# Mutating an antibody Fv against a UPF0223 family protein

The target is a UPF0223 family protein from Bacillaceae: MSDQVYFPISQNWSTEEVIDVVQFFEVVHQAYMKGASREEIMSAYRAFQQVVPSKSEEKQHFKEYEKQSGEIPFYVVRNAKQAKAGAIIRMN

The starting Fv, its heavy (H:) and light (L:) chains each numbered sequentially: VH: EVQLLESGGGLVQPGGSLRLSCAVSGIDFDSPLQNWVRQAPGKGLEWIGIILLLLGKNYATWAKGRFTISRDNSKNTVYLQMNSLRAEDTAVYYCARPPRDPESPASFLLWGQGTLVTVSS VL: DIQMTQSPSSVSASVGDRVTITCQSSPSNVKILKSWYQQKPGKAPKLLIYEASKLQSGVPSRFSGSGSGTDFTLTISSLQPEDFATYYCGGFNLGIGYGTFGGGTKVEIK

A model of the two together, with the target as the first chain:
């Protein structure tokens, strides 16, 4: 595993907003590691959307995260949306 | 109320290693933004590094390669692993973090009381 | 990478005096979240000001912060006996996870 991944964090965000964004990307990472439940992913994504409501800004943050991590948040969210309740999303 | 308590300090010889712990207590409002800061006797504050949950880490340039921050979420504890210690690493080591209140992730409202590390022959 | 140049290194002042402490951050092309801390001997630092000018809850209104860009100041409008302490500026860029502190200003009784 790489030594570290910086989250794309805006300096305009409050502490609570930073927590919500960071927790979303942590859940994305969990989906690539041990898997994450559909419900964890969707809950974290909704909290992320409250901080980043613009789709263009969302895409920018997703792109920067992918550049640094190699993980693709869009696919994680898409797979969670398509899954049945209770499913575990595991990326390969 | 969130509280921070450092431990693991003590006397160690040059070239040695030591792991410090920062136990975070409190209810549901733990911040993922955990920092380590040190202060040599009679000197100023010196930022060491930050950890953001499990993934994001960064360090002051002087600390890279010798110091490593890690986190155990099951114990709500953050660690500072210090290797290849030198006399100039003698200091009080603090953990510090913003709470969810106030609204600034760069503010160090919450500090532990510190743990003393002495590096001496 | 981020440097904070704090001045003066010490101030000798009397109760009631106005005290101003300054910090300059570098490099200038990096956005820095700015804060001020008070520290008394044997104690952990205490946050006074965050985001350059916002007063932390419970901090007396005689403390204020100002500034933008690379320069910012802490002002104590009327120094009180409990204000004799060392003061530090702090600067952080959370987007890349780097921070630093100024060298400190010791405020001493004259």
């Amino acid at each position: 595993m790489s030594d570290q991944v910086y989250f794309p964090i805006s300096q305009n965000w409050s502490t609570e907003e930073v927590i919500d964004v960071v927790q979303f990307f942590e859940v994305v990472h969990q989906a690539y590691m041990k898997g994450a439940s559909r419900e964890e992913i969707m809950s974290a994504y909704r909290a992320f959307q409250q901080v980043v409501p613009s789709k263009s800004e969302e895409k920018q943050h997703f792109k920067e995260y992918e550049k640094q991590s190699g993980e693709i948040p869009f696919y994680v969210v898409r797979n969670a949306k398509q899954a049945k309740a209770g499913a575990i999303i595991r990326m390969n | 109320e969130v509280q921070l308590l450092e431990s693991g300090g003590g006397l160690v010889q040059p070239g040695g290693s030591l792991r410090l712990s920062c136990a975070v207590s409190g209810i549901d409002f733990d911040s993922p933004l955990q920092n380590w800061v040190r202060q040599a006797p009679g000197k100023g504050l010196e930022w060491i590094g930050i950890i953001l949950l499990l993934l994001g880490k960064n360090y002051a340039t002087w600390a890279k390669g010798r110091f490593t921050i890690s986190r155990d979420n099951s114990k709500n504890t953050v660690y500072l692993q210090m290797n290849s210690l030198r006399a100039e690493d003698t200091a009080v080591y603090y953990c510090a973090r913003p709470p969810r209140d106030p609204e600034s992730p760069a503010s160090f409202l919450l500090w532990g009381q510190g743990t003393l590390v002495t590096v001496s022959s | 990478d981020i440097q904070m140049t704090q001045s003066p290194s010490s101030v000798s002042a009397s109760v009631g005096d106005r005290v101003t402490i300054t910090c300059q951050s570098s490099p200038s092309n990096v956005k820095i979240l700015k804060s001020w801390y008070q520290q008394k001997p044997g104690k952990a630092p205490k946050l006074l000001i965050y985001e350059a000018s916002k007063l932390q809850s419970g901090v007396p209104s005689r403390f204020s912060g100002s500034g933008s860009g690379t320069d910012f100041t802490l002002t104590i409008s009327s120094l009180q006996p409990e204000d004799f302490a060392t003061y530090y500026c702090g600067g952080f860029n959370l987007g890349i996870g780097y921070g630093t502190f100024g060298g400190g200003t010791k405020v001493e009784i004259k």

Every structure and outcome here is computed, and nothing was measured.

## 1. What do H:Asp30Glu and H:Leu52Trp do to the starting design?

H:Asp30, in CDR-H1, has no stable contact, while H:Leu52, in CDR-H2, rests against the target's Phe7 (unprefixed residues always belong to the target). The variant ranks far worse and cannot be placed reliably. Tryptophan may be too bulky beside Phe7, though the two mutations cannot be separated. The starting design remains the incumbent, the best so far.

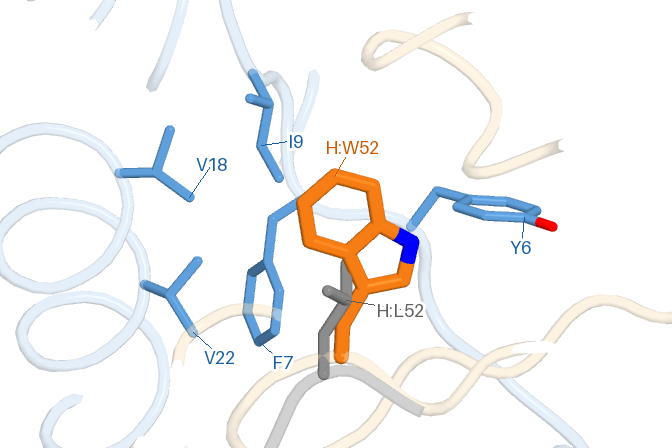
H:Leu52Trp, overlaid on the earlier pose near Phe7, Ile9 and Val22, with the old side chain gray, the new one orange and target residues blue. Only one of the repeated predictions is pictured each time, with dashes for its possible hydrogen bonds; the text goes by what most predictions agree on, which may be fewer bonds.

## 2. How do H:Leu53Ile and L:Lys31Arg fare?

H:Leu53 lies against the target helix at Val22, Gln23 and Glu26. L:Lys31, in CDR-L1, hydrogen-bonds to Asn12 and makes a backbone hydrogen bond with Gln11. The pair is computed to be unfavorable and is dropped. With the pose uncertain, the cause is unclear: both swaps keep the chemical class, but either new shape might fit poorly.

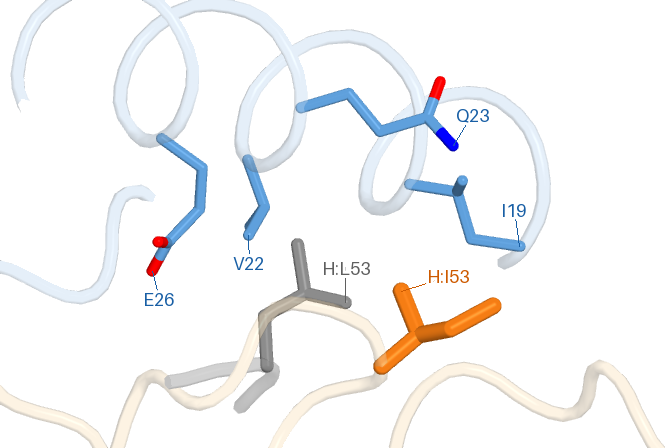
H:Leu53Ile beside Ile19, Val22, Gln23 and Glu26.

## 3. What comes of H:Pro98Leu with L:Leu94Tyr?

H:Pro98, in CDR-H3, only grazes Thr15, and L:Leu94, in CDR-L3, brushes Ile9 and Gln11. The calculation strongly disfavors this variant, so the incumbent stays. No dependable pose emerges. Losing proline could loosen its loop, or tyrosine could crowd the target.

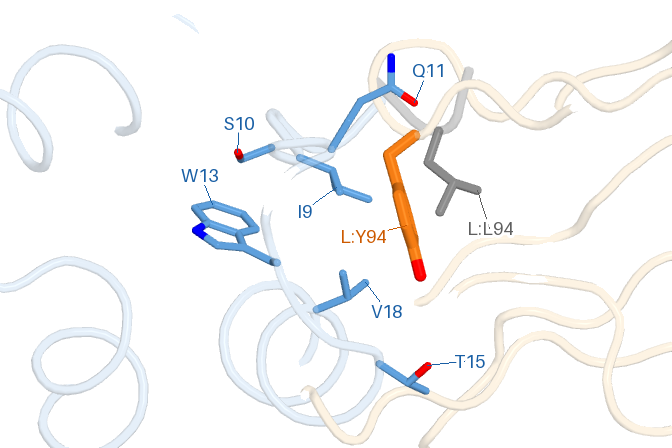
L:Leu94Tyr, superposed on the earlier pose near Ile9, Ser10 and Gln11.

## 4. What happens with H:Ser31Ile and H:Gly56Phe?

H:Ser31 makes slight contact with Thr15, as H:Gly56 does with Val5 and Phe7. The variant ranks better and becomes the incumbent, carrying both mutations forward.

H:Ile31 merely skims Thr15 and Ile19, but H:Phe56 settles against Phe7, Pro8, Val22, Phe25 and Tyr65. The ring probably fills a hydrophobic pocket between loop and helices that glycine left empty, although this step does not isolate its contribution.

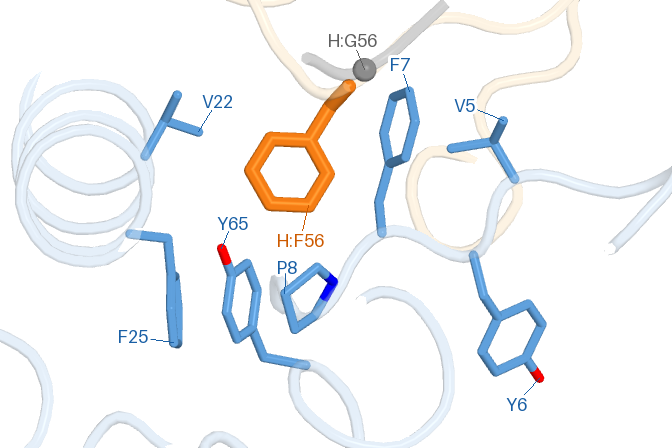
H:Gly56Phe among Phe7, Pro8, Val22, Phe25 and Tyr65.

## 5. Does H:Lys57Leu make a difference?

In the incumbent, H:Lys57 has only glancing contact with Val5 and Phe7. The mutation is predicted to be harmless but no help, and is not kept. Leucine grazes the same residues, suggesting that this side chain contributes little whether charged or nonpolar.

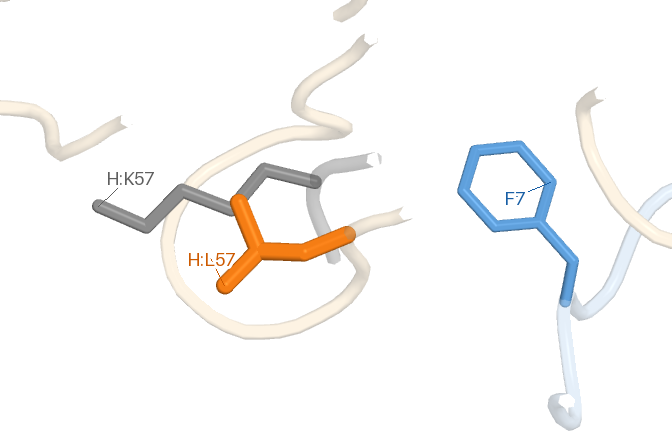
H:Lys57Leu near Phe7.

## 6. What is the effect of H:Phe56Lys?

H:Phe56 sits in the pocket formed by Phe7, Pro8, Val22, Phe25 and Tyr65. Lysine here ranks far worse, and phenylalanine stays. The complex can no longer be modelled with confidence. This lone mutation shows that the position matters, presumably because a flexible, charged chain is costly to bury and cannot reproduce the ring's packing.

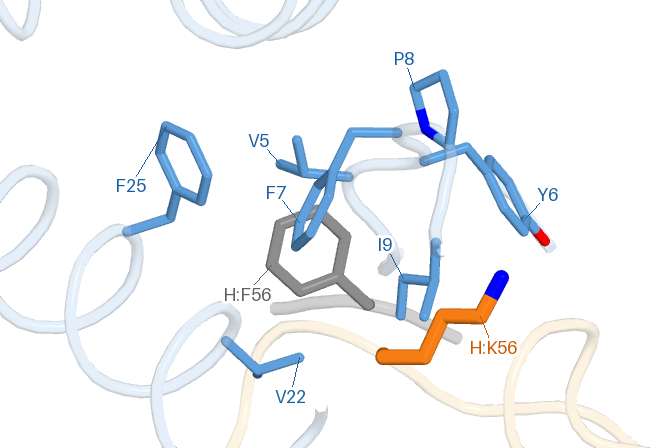
H:Phe56Lys with Phe7, Pro8, Val22 and Phe25.

## 7. How does H:Arg100Lys compare?

H:Arg100, in CDR-H3, forms a salt bridge with Glu16. The variant ranks about level with the incumbent, which is retained. Lysine finds no lasting partner on the target, so the bridge appears dispensable, as ion pairs exposed to water often are.

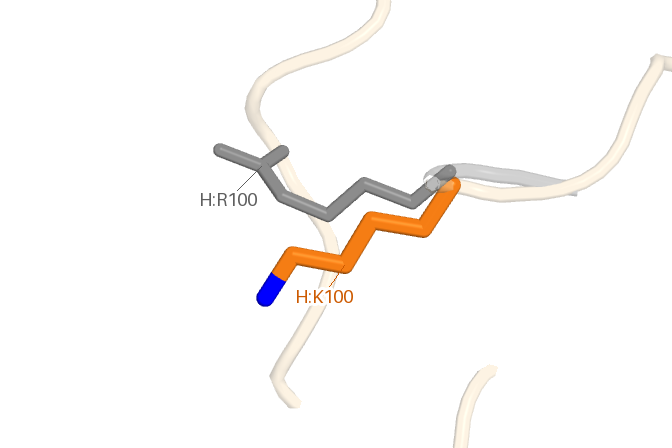
H:Arg100Lys, with the old binder overlaid on the new pose and no target residue close enough to draw.

## 8. What follows from H:Pro32Val and L:Gly97Ser?

H:Pro32 leans on Ile19, and L:Gly97, in CDR-L3, just reaches Phe7. Together the mutations are predicted to be harmful, and neither is kept. Valine still meets Ile19 and serine brushes Ile9, so the contacts explain little. Proline and glycine both have unusual backbone preferences, which these loops may rely on.

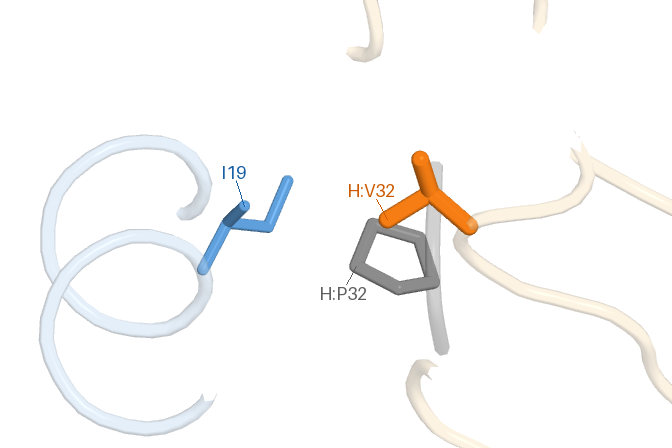
H:Pro32Val next to Ile19.

## 9. Where do H:Leu52Ser and H:Phe56Gln lead?

H:Leu52 contacts Phe7 and Val22, both of which also line the pocket around H:Phe56. The result is computed to be highly unfavorable and is discarded. No trustworthy pose is found. Polar replacements likely leave this hydrophobic patch poorly covered, in keeping with step 6, though the share of each is unknown.

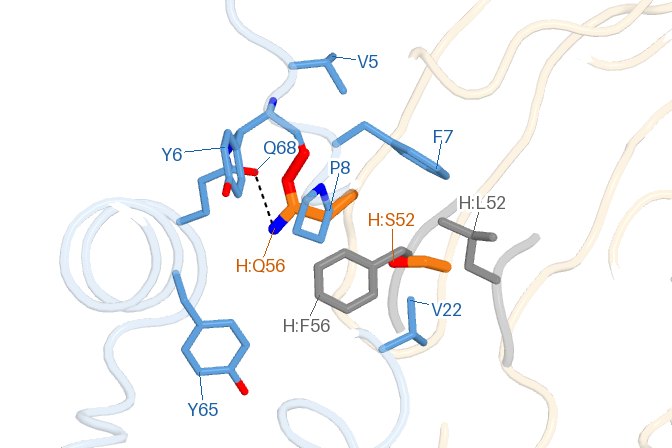
H:Phe56Gln and H:Leu52Ser near Phe7, Pro8, Val22 and Tyr65.

## 10. What does H:Leu55Gln change?

H:Leu55 lies against Glu26 and His29 and makes a backbone hydrogen bond with Glu26. The calculation favors glutamine, and this variant takes over as the incumbent.

H:Gln55 itself only brushes Gln68, but its neighbors rearrange. H:Pro32 gains Val22, H:Leu52 gains Ile9, and H:Phe56 trades Val22 for Gln68. H:Leu53 loses Gln23, and H:Leu54 loses its backbone hydrogen bond with Glu26. A polar side chain may suit this polar rim of the pocket, but the contacts offer no clear explanation.

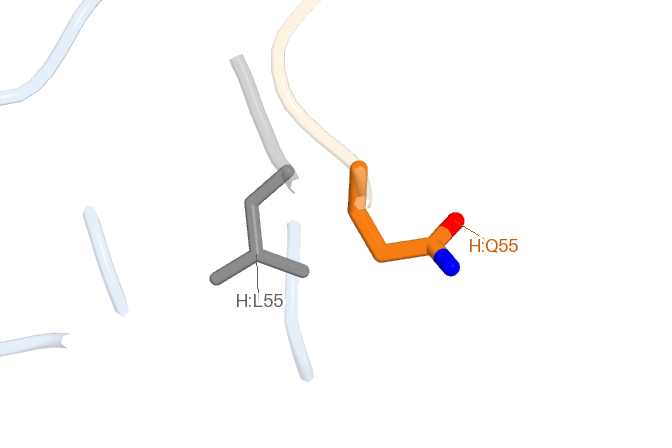
H:Leu55Gln, with the old binder superposed on the new pose and no target residue near enough to show.

## 11. How do H:Asn58Val and L:Gly95Met turn out?

H:Asn58 rests on Val5, while L:Gly95 and Phe7 share a hydrogen bond between their backbones. The pair ranks far worse and is set aside.

H:Val58 only skims Gln4 and Val5, and L:Met95 grazes Tyr6, Phe7 and Ile9 without that bond. H:Phe56 gains Phe25 but loses Pro8 and Gln68, and H:Pro32 loses Val22. Glycine may allow a close backbone approach that methionine blocks, although valine could also be responsible.

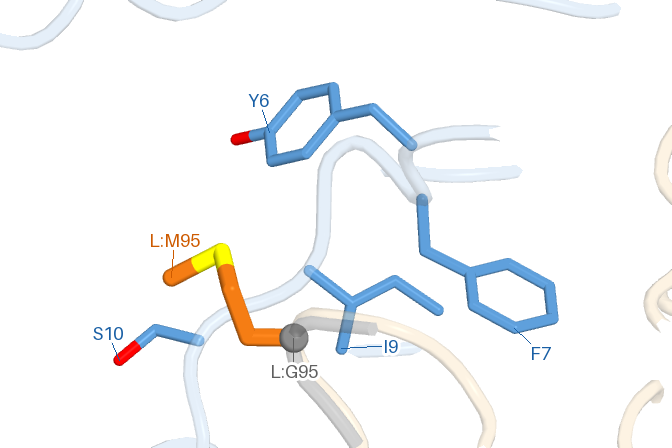
L:Gly95Met alongside Tyr6, Phe7, Ile9 and Ser10.

## 12. What about H:Leu52Arg with H:Leu54Glu?

H:Leu52 now nestles against Phe7, Ile9 and Val22, and H:Leu54 against His29. The mutations are predicted to be very harmful, leaving the incumbent in place. The pose is unreliable, but arginine would bring charge into a nonpolar patch, and glutamate might repel nearby Glu26.

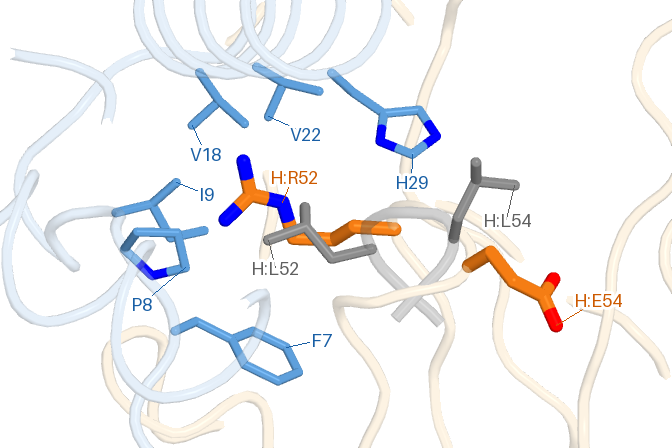
H:Leu52Arg and H:Leu54Glu, overlaid on the earlier pose near Phe7, Ile9, Val22 and His29.

## 13. What results from H:Leu53Gly and H:Arg100Ile?

H:Leu53 contacts Val22 and Glu26, and H:Arg100 pairs with Glu16. The variant is computed to be favorable, and both mutations enter the incumbent.

H:Gly53 makes only slight contact with Val22 and Glu26, as does H:Ile100 with Thr15, but the pose shifts. H:Ile31 now meets Val18, H:Leu33 meets Phe7, and H:Leu52 meets Pro8. H:Pro32 loses its packing with Val22, H:Phe56 leaves Gln68, and H:Glu103 loses a hydrogen bond to Ser14. Removing the leucine side chain may let the heavy chain seat better, though neither mutation was tried alone.

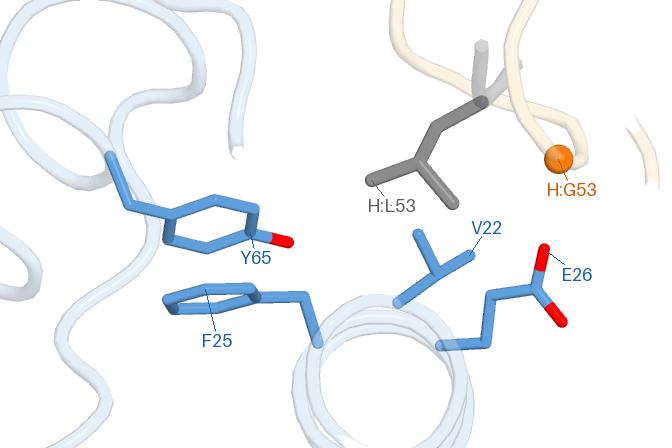
H:Leu53Gly facing Val22, Phe25, Glu26 and Tyr65.

## 14. How does the pocket respond to H:Phe56Trp?

H:Phe56 is now surrounded by Tyr6, Phe7, Pro8, Phe25 and Tyr65. Tryptophan is strongly disfavored by the calculation, so phenylalanine remains.

The larger ring keeps most of that packing and hydrogen-bonds to the Tyr6 backbone, while L:Gly95 regains its backbone bond with Phe7. However, H:Ile31 loses Val18 and H:Leu33 loses Phe7. The extra bulk may disturb the surrounding fit by more than the added bonds repay.

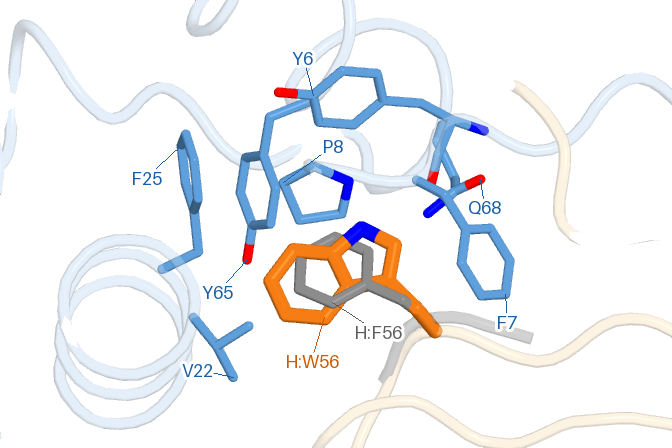
H:Phe56Trp amid Tyr6, Phe7, Pro8, Phe25 and Tyr65.

## 15. What does H:Ile50Phe bring?

H:Ile50, at the start of CDR-H2, presses against Phe7. Phenylalanine ranks far worse and is not adopted.

It holds no stable target contact, and the pose moves. H:Gln55 gains hydrogen bonds with Glu26 and H:Phe56 reaches Val22, but H:Leu33 and H:Leu52 both lose Phe7, and H:Ile31 loses Val18. The ring probably disrupts the aliphatic cradle around Phe7.

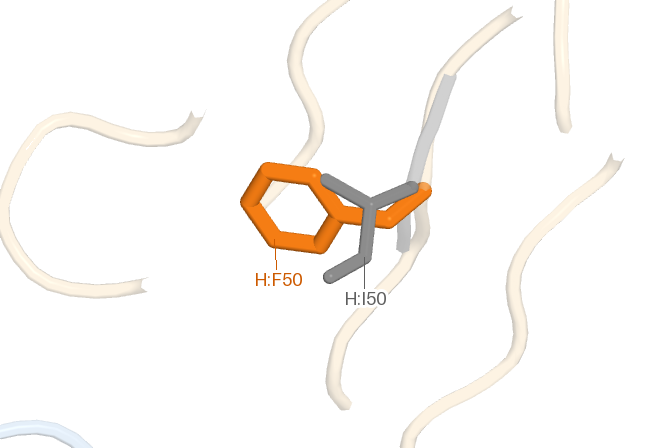
H:Ile50Phe, with the old binder laid over the new pose and no target residue within drawing range.

## 16. What is the outcome of H:Phe29Arg and H:Pro32Thr?

Both are in CDR-H1, where H:Phe29 lies on Ile19 and H:Pro32 lightly touches Ile19 and Val22. The pair is computed to be unfavorable, and the incumbent stands.

H:Arg29 keeps Ile19, forms salt bridges with Glu16 and Asp20, and hydrogen-bonds to Gln23, while H:Thr32 has no regular contact. In the shifted pose, H:Ile31 gains Ile19 and H:Arg71 pairs with Glu26. H:Gln55 swaps its hydrogen bond from the Phe25 backbone to His29, H:Leu33 loses Phe7, and H:Leu52 loses Pro8. The new polar contacts apparently fail to offset the lost packing, or perhaps the lost proline.

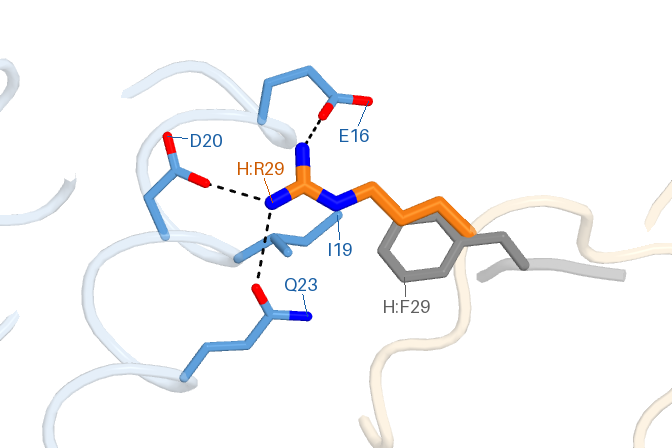
H:Phe29Arg with Glu16, Ile19, Asp20 and Gln23.

## Which design ranks best overall?

The step 13 design, carrying H:Ser31Ile, H:Leu53Gly, H:Leu55Gln, H:Gly56Phe and H:Arg100Ile, ranks far better than the start, with a moderately confident predicted interface.

Its sequence is: VH: EVQLLESGGGLVQPGGSLRLSCAVSGIDFDIPLQNWVRQAPGKGLEWIGIILGLQFKNYATWAKGRFTISRDNSKNTVYLQMNSLRAEDTAVYYCARPPIDPESPASFLLWGQGTLVTVSS VL: DIQMTQSPSSVSASVGDRVTITCQSSPSNVKILKSWYQQKPGKAPKLLIYEASKLQSGVPSRFSGSGSGTDFTLTISSLQPEDFATYYCGGFNLGIGYGTFGGGTKVEIK

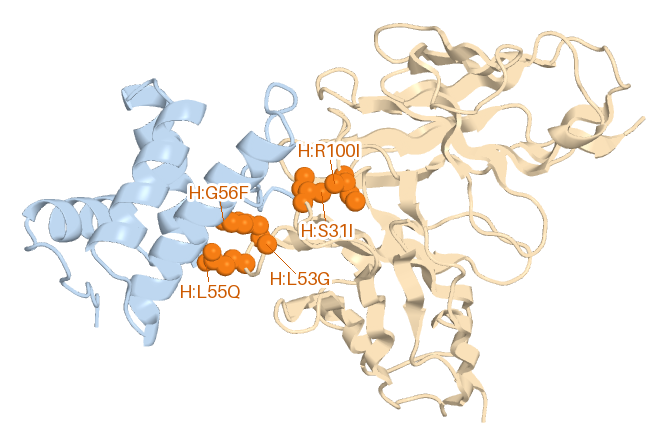
The whole final complex, with the target pale blue, the binder pale orange and side chains that differ from the start as orange spheres.

## What does this target want from a binder?

Above all, the predictions favor a close hydrophobic fit around Phe7. Phenylalanine at H:56 occupies the pocket of Tyr6, Phe7, Pro8, Phe25 and Tyr65, while H:Leu33, H:Ile50 and H:Leu52 cradle Phe7 with aliphatic side chains. Along the helix, nonpolar H:Phe29 covers Ile19, and H:Ile31 covers Thr15 and Val18.

At the rim, the calculation favors polar glutamine at H:55, which in the final model hydrogen-bonds to Tyr65 and the Phe25 backbone. H:Leu54 meets Glu26, and glycine at H:53 is favored together with H:Ile100. Along the target's N-terminal loop, H:Asn58 rests on Val5, L:Leu94 on Ile9 and Ser10, and L:Leu33 on Gln11, which also hydrogen-bonds to L:Lys31.

The predictions argue against charge or a larger ring at H:56, and against a ring at H:50. Replacing H:Leu52, H:Pro32 or the CDR-L3 glycines at L:95 and L:97 also looks risky, though only paired mutations tested them. Added salt bridges and hydrogen bonds are not favored when they come at the expense of packing around Phe7.